Scientist: The target is a DUF86 domain-containing protein from Micrococcales: MRLESAKLLWDASEAAKAVRTFTEDVTRDQFFADLLLRSAVERQLEVLGEALVRLRRDDLETAGRIPDLRKIIGMRNVIAHEYGDIDYETVWVVVTKYIGPLIADLDRLLAEADSPTDPIKLGSP

The starting nanobody, numbered sequentially like the target, is: QVQLVESGGGSVQAGGSLRLSCAASGTTLEDFIVGWFRQAPGKEREGVAALRGLFELPYYADSVKGRFTVSLDNAKNTVYLQMNSLKPEDTALYYCAANGGFYKQHLNEEYYDYWGQGTQVTVSA

Predicted starting complex, target first:
């Protein structure tokens, strides 16, 4: 796996984990009532989608190893402001159904990017 | 060139069922929002159901909720409207429409760019 692809996977993983953290123990009613929360989730989904769009463009083989790639990239298009009201029902489906499995897929791919090279020893304190 | 062709219309007695089909060419319906609209004689056209194809996320007008089901067959590039428990007030010319946008207002015909010619459904008492 190329270094640039690993960086994009890391960016995607961090954004997906932020979405999971923001929505931990959040019910559907709470999500729909909380504009601040929806805005924070939107922002992270935009970051996530952009990283995966770039990955698909620059490393199609690695991108093809993410089963739900098309759904996550499609979610980025749902949250584009200049085309009207955001479909928060679709956002909620992504958060509840697709974020968890995506994190697992990204973590697996990142573990492969750290495949055996000698560990960098950090100096003793 | 996107083209939509409806079929499956006909006459049925109240309480009966029909399945409408909307076959597409020139596009992949999974990437679209597909809507079903109807126009009864002397009335304005109204949205009855829509499906966000990528997520298979359906939306229904209150008047048909629980009776109508929208679905997508990706292999045939065809959206279906299963109409059960039909009533005389369901009599109308039914249209399939497609929208590449991401707006929340899925039953608003103003957001639909591509339209079929319509198929007649007649429900007799």
């Amino acid at each position: 796996m190329r270094l640039e692809s690993a960086k994009l996977l890391w960016d995607a993983s961090e954004a997906a984990k932020a979405v999971r953290t923001f929505t931990e123990d959040v019910t559907r009613d709470q999500f729909f009532a909380d504009l601040l929360l929806r805005s924070a989730v939107e922002r992270q989904l935009e970051v996530l989608g952009e990283a995966l769009v770039r990955l698909r463009r620059d490393d199609l083989e690695t991108a093809g190893r993410i089963p739900d790639l098309r759904k996550i990239i499609g979610m980025r298009n749902v949250i584009a402001h200049e085309y009207g009201d955001i479909d928060y029902e679709t956002v909620w489906v992504v958060v509840t159904k697709y974020i968890g499995p995506l994190i697992a897929d990204l973590d697996r791919l990142l573990a492969e990017a750290d495949s055996p090279t000698d560990p960098i020893k950090l100096g003793s304190p | 060139q996107v083209q939509l062709v409806e079929s499956g219309g006909g006459s049925v007695q109240a309480g009966g069922s029909l399945r409408l089909s909307c076959a597409a060419s020139g596009t992949t319906l999974e990437d679209f929002i597909v809507g079903w609209f109807r126009q009864a004689p002397g009335k304005e056209r109204e949205g009855v159901a829509a499906l966000r194809g990528l997520f298979e996320l359906p939306y229904y007008a209150d008047s048909v909720k629980g009776r109508f089901t929208v679905s997508l067959d990706n292999a045939k590039n065809t959206v279906y409207l299963q109409m059960n428990s039909l009533k005389p007030e369901d009599t109308a010319l039914y249209y399939c429409a497609a929208n590449g946008g991401f707006y929340k207002q899925h039953l608003n015909e103003e957001y639909y760019d591509y339209w079929g010619q319509g198929t007649q459904v007649t429900v007799s008492a």

Colleague: Every structure and outcome here is a computed prediction, with nothing measured in a lab.

Scientist: The first candidate is R52P, in CDR2. The arginine forms a salt bridge with target D87, and hydrogen-bonds to and packs against target T90. What happens?

Colleague: Predicted affinity falls, and no reliable binding pose emerges. Proline cannot pair with the aspartate and may also distort the loop.

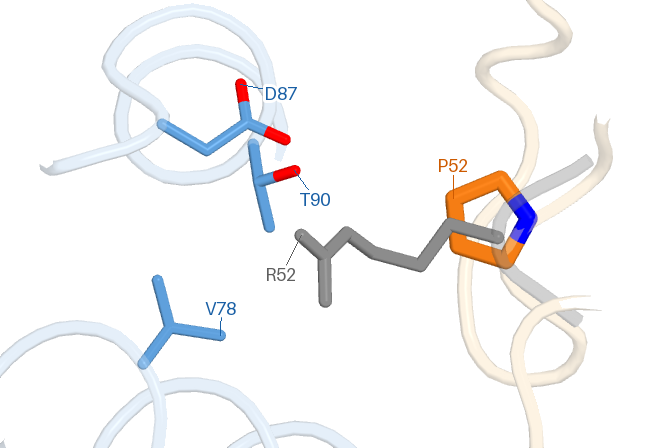
R52P near target V78, D87 and T90, with the old side chain gray, the new one orange and target residues blue. In every panel, a dashed line is a polar contact in that particular model; the text goes by what most predictions agree on, which may be fewer bonds.

Scientist: What about F102D with K104L, in CDR3? F102 rests against target N77 and V78, while K104 grazes target D85, I86 and D87.

Colleague: Predicted affinity holds about level, so the parent stays. D102 keeps only V78, L104 packs against D85 and D87, and binder H106 loses its hydrogen bond to D87. Gains and losses may cancel.

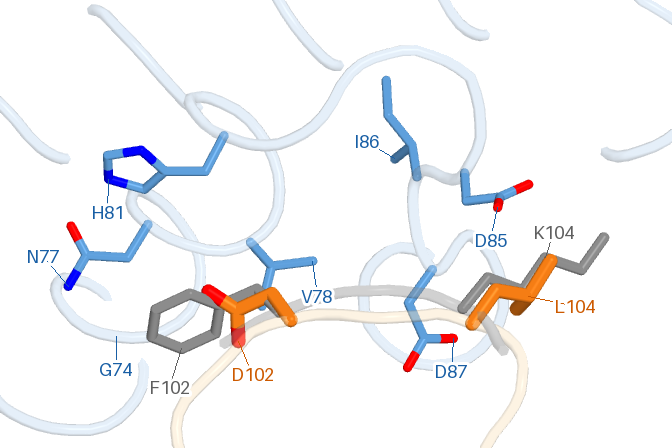
F102D and K104L near target N77, V78, D85 and D87.

Scientist: And R52T, at the arginine that reaches target D87 and T90?

Colleague: It underperforms in silico, without a dependable pose. Threonine spares the backbone proline's constraints, so the missing length and charge probably matter in both cases.

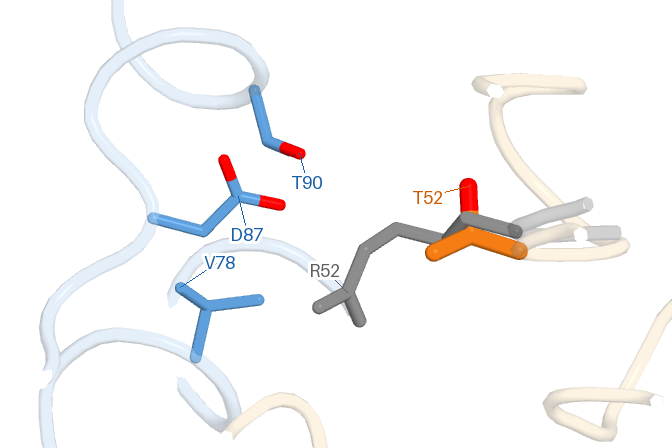
R52T near target V78, D87 and T90.

Scientist: F55, in CDR2, lies against target K71, M75, T90 and V94. How does F55I fare?

Colleague: Predicted affinity drops, and the pose becomes uncertain. Isoleucine is hydrophobic too, but this patch seems to need a broad, flat ring.

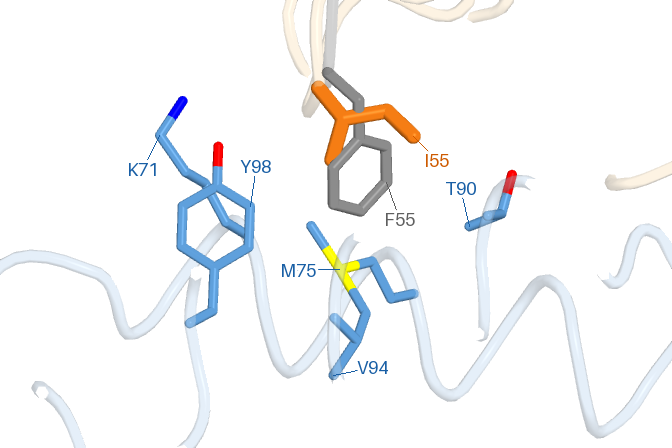
F55I near target K71, M75, T90 and V94.

Scientist: Then F55Y, against that same patch?

Colleague: It outperforms in silico and becomes the parent. The ring packs against target K71, T90 and V94, and the tyrosine hydrogen-bonds to the backbone of K71 and M75. Binder Y59 also gains contact with target E89. The hydroxyl likely anchors the ring to the helix.

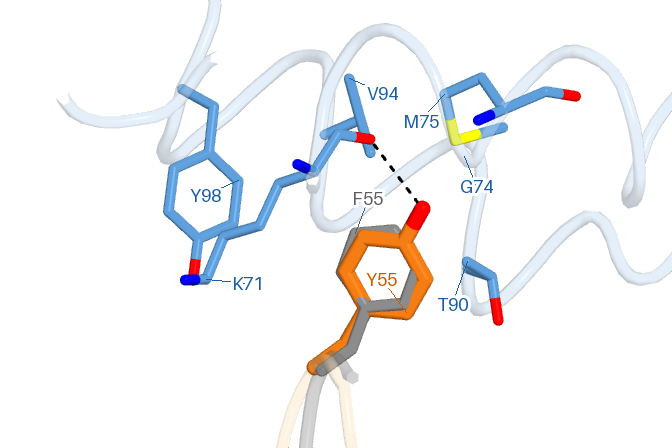
F55Y near target K71, M75, T90 and V94.

Scientist: Next is L54T with Y55F. L54 leans on target R70 and K71, and Y55 makes those backbone bonds.

Colleague: Predicted affinity falls sharply, leaving no trustworthy pose. The anchoring hydroxyl is gone, and threonine may cover the long stems of R70 and K71 poorly. The starting design binds in the model with F55, so L54T probably contributes.

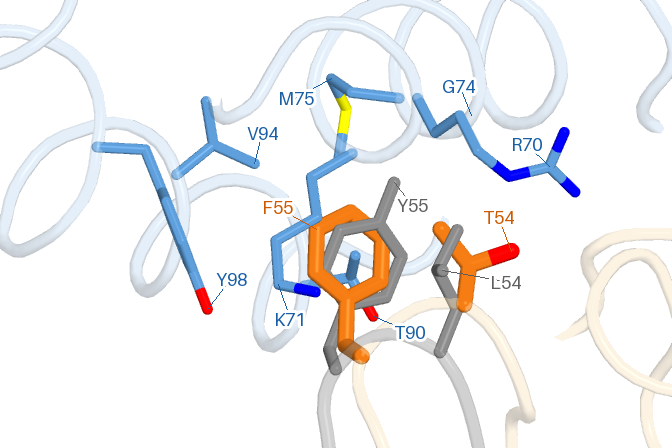
Y55F and L54T near target R70, K71, M75 and V94.

Scientist: Y59, also in CDR2, hydrogen-bonds to target D87 and packs against target E89. What does Y59L do?

Colleague: This candidate underperforms in silico and has no convincing pose. Leucine is shorter and lacks a hydroxyl, which likely costs the D87 bond.

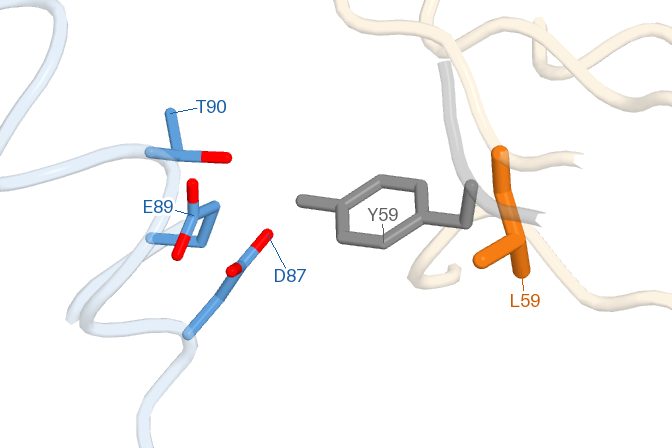
Y59L near target D87, E89 and T90.

Scientist: How about D31Y with F102Y? D31, in CDR1, forms a salt bridge with target R70, and F102 contacts target N77 and V78.

Colleague: Predicted affinity falls steeply, and the binder cannot be placed reliably. Losing the charge opposite R70 is a plausible cause, though this pair cannot separate the mutations.

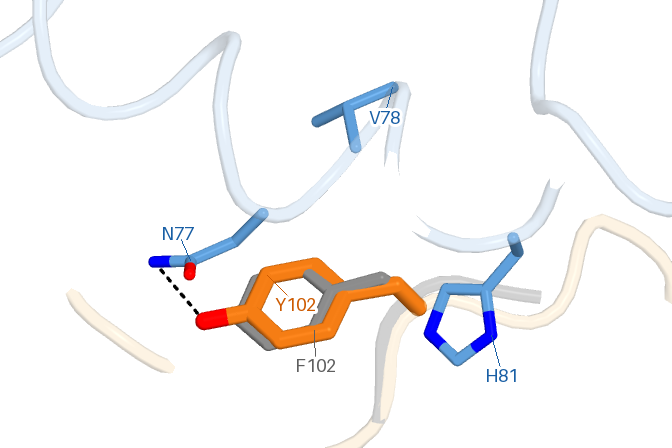
F102Y near target N77, V78 and H81.

Scientist: Now F102Y with Y103E? F102 has those same contacts, and Y103 only brushes target D85.

Colleague: Predicted affinity rises, making this the parent. Y102 keeps its packing and adds a hydrogen bond to target N77, E103 skims target D85 and D87, and binder Y55 picks up packing on target M75. The new bond may help, but neither mutation is isolated. The result also casts suspicion on D31Y in the previous candidate.

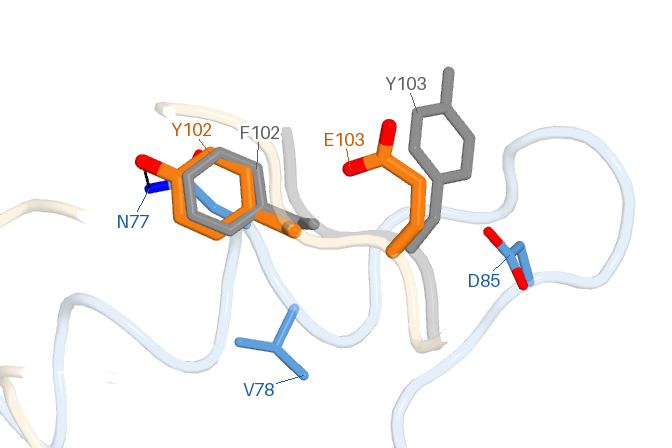
F102Y and Y103E near target N77, V78 and D85.

Scientist: What of E103S with K104L? E103 hardly meets the target, while K104 now packs along target D85, I86 and D87.

Colleague: The pair underperforms in silico. S103 makes no lasting contact, and L104 keeps lysine's partners. Binder Y59 loses target E89, and binder H106 loses its D87 bond, so the cost may be indirect.

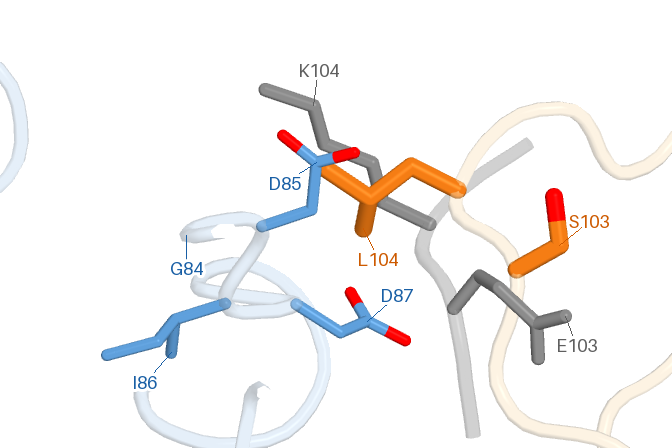
K104L and E103S near target D85, I86 and D87.

Scientist: And L54V with Y55K? L54 covers target R70 and K71, and Y55 bonds to the helix while touching target K71, M75, T90 and V94.

Colleague: There is a large fall in predicted affinity, with no credible pose. Valine shortens the reach, and lysine swaps the ring for a positive charge near K71. Either could be responsible.

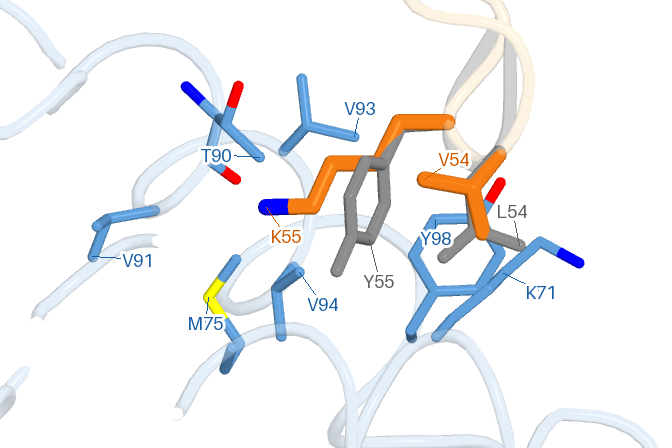
Y55K and L54V, laid onto the parent's pose, near target K71, M75, T90 and V94.

Scientist: L57, in CDR2, sits against target E89, T90 and V93. What does L57V give?

Colleague: It outperforms in silico and is carried forward. Valine keeps all those partners, and binder K104 gains a backbone-to-backbone hydrogen bond with target D85. The smaller side chain may let the binder settle better, though its own contacts don't explain the gain.

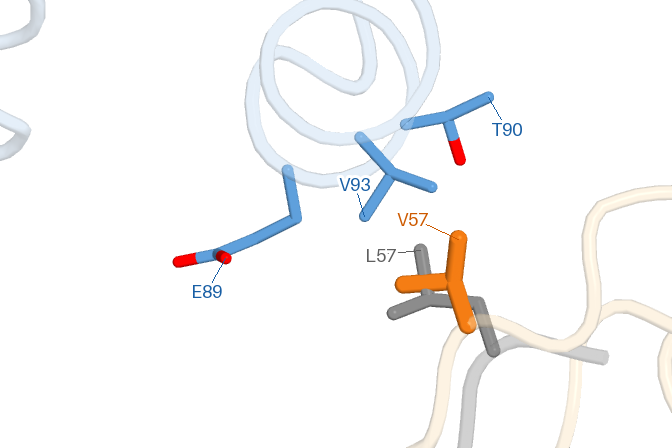
L57V near target E89, T90 and V93.

Scientist: G101, in CDR3, has no stable contact with the target. What about G101N?

Colleague: Predicted affinity declines. Asparagine finds no steady partner either, while binder Y102 loses target V78 and binder K104 loses its backbone bond to target D85. Glycine probably permits a loop shape that positions those neighbors.

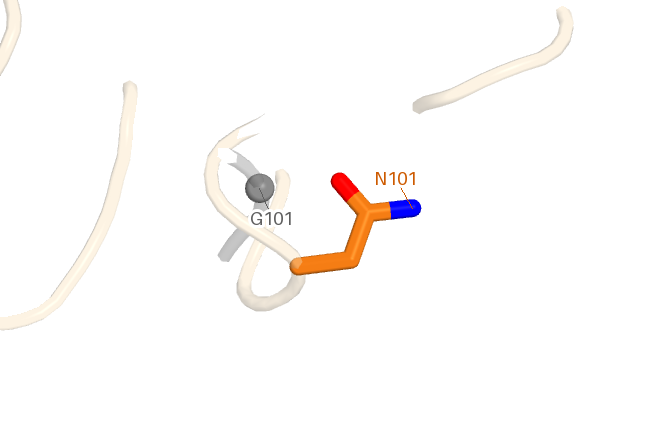
G101N, with no target residue close enough to be drawn.

Scientist: Next, K104A with H106F. K104 hydrogen-bonds to the backbone of target G84 and D85 and packs against target D87. H106 currently makes no consistent contact.

Colleague: Predicted affinity rises, and this becomes the parent. A104 keeps the D85 backbone bond and packs against D85 and D87, and F106 also packs against D87. The G84 bond goes, as does binder R52's hydrogen bond to target T90. Closer packing may outweigh those losses, but neither mutation can take sole credit.

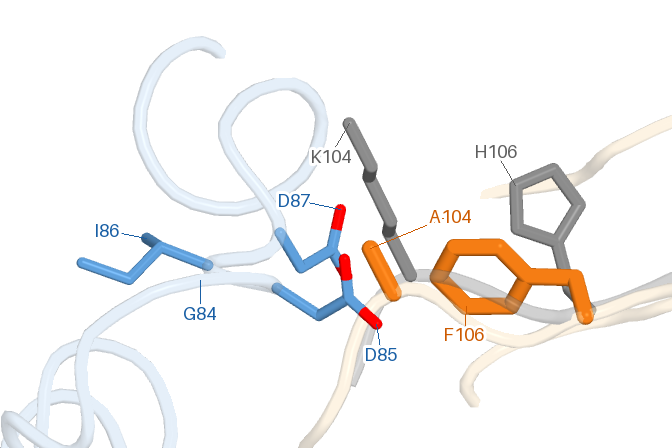
K104A and H106F near target G84, D85, I86 and D87.

Scientist: R52 still pairs with target D87 and packs against target T90. How does R52N do?

Colleague: It underperforms in silico by a wide margin. Asparagine scarcely reaches either residue, and binder A104 loses its D85 bond and D87 packing. The salt bridge seems to steady CDR3's contacts too.

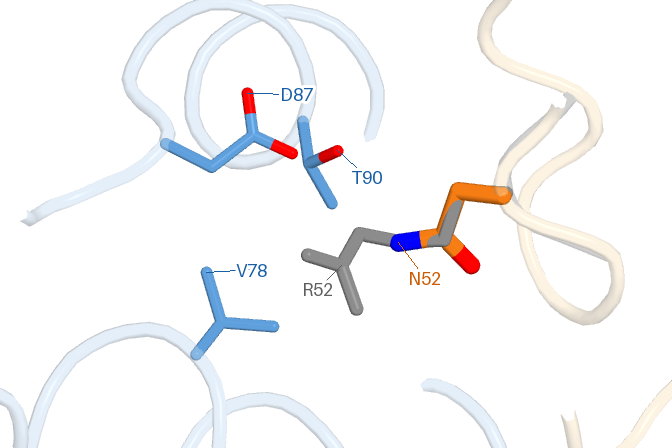
R52N near target V78, D87 and T90.

Scientist: What about Y55N with Y59T? Y55 holds the patch around target K71 and M75, and Y59 engages target D87 and E89.

Colleague: Predicted affinity plunges, and no pose is dependable. Both replacements can hydrogen-bond, but they probably lack the tyrosines' reach and packing surface. Their shares of the loss are unknown.

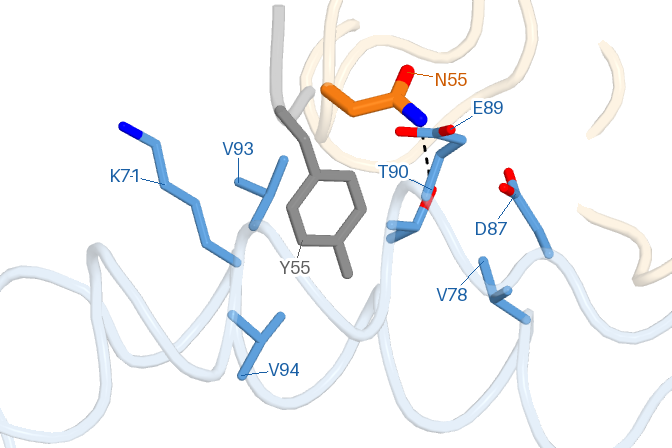
Y55N near target K71, T90 and V94.

Scientist: And R52N with G101N, replacing the partner of target D87 and T90 along with the noncontacting glycine?

Colleague: Predicted affinity falls, though less steeply than with R52N alone. N52 again only grazes D87 and T90, N101 brushes target H81, and binder A104 gains packing on target I86. A shifted loop may partly offset the missing salt bridge.

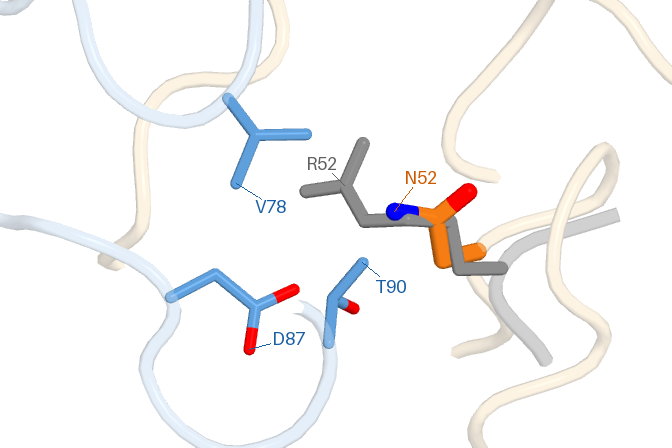
R52N near target V78, D87 and T90.

Scientist: Which design is best overall?

Colleague: The one carrying F55Y, L57V, F102Y, Y103E, K104A and H106F. It far outperforms the start in silico and has a confidently modelled interface: QVQLVESGGGSVQAGGSLRLSCAASGTTLEDFIVGWFRQAPGKEREGVAALRGLYEVPYYADSVKGRFTVSLDNAKNTVYLQMNSLKPEDTALYYCAANGGYEAQFLNEEYYDYWGQGTQVTVSA

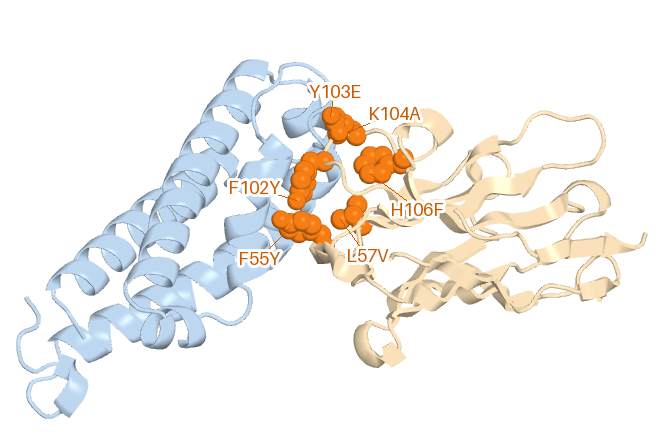
The final complex, with the target pale blue, the binder pale orange and the side chains that differ from the start as orange spheres.

Scientist: So what does this target want from a binder?

Colleague: The predictions favor a long, positive R52 facing target D87, with Y59 hydrogen-bonding to the same aspartate. They favor tyrosine at binder position 55, its ring against target K71, M75, T90 and V94 and its hydroxyl toward the backbone. A compact hydrophobic V57 suits target E89, T90 and V93. Acidic E30 and D31 pair with target R70, and L54 covers R70 and K71, although no single mutation isolates their roles.

In CDR3, the predictions favor glycine at 101 and accommodate Y102 against target N77 and V78. Binder A104, Q105 and F106 meet target D85 and D87 through hydrogen bonds and packing. They argue against short or neutral replacements for R52, giving up either CDR2 tyrosine, and assuming that a residue without contacts is free to change.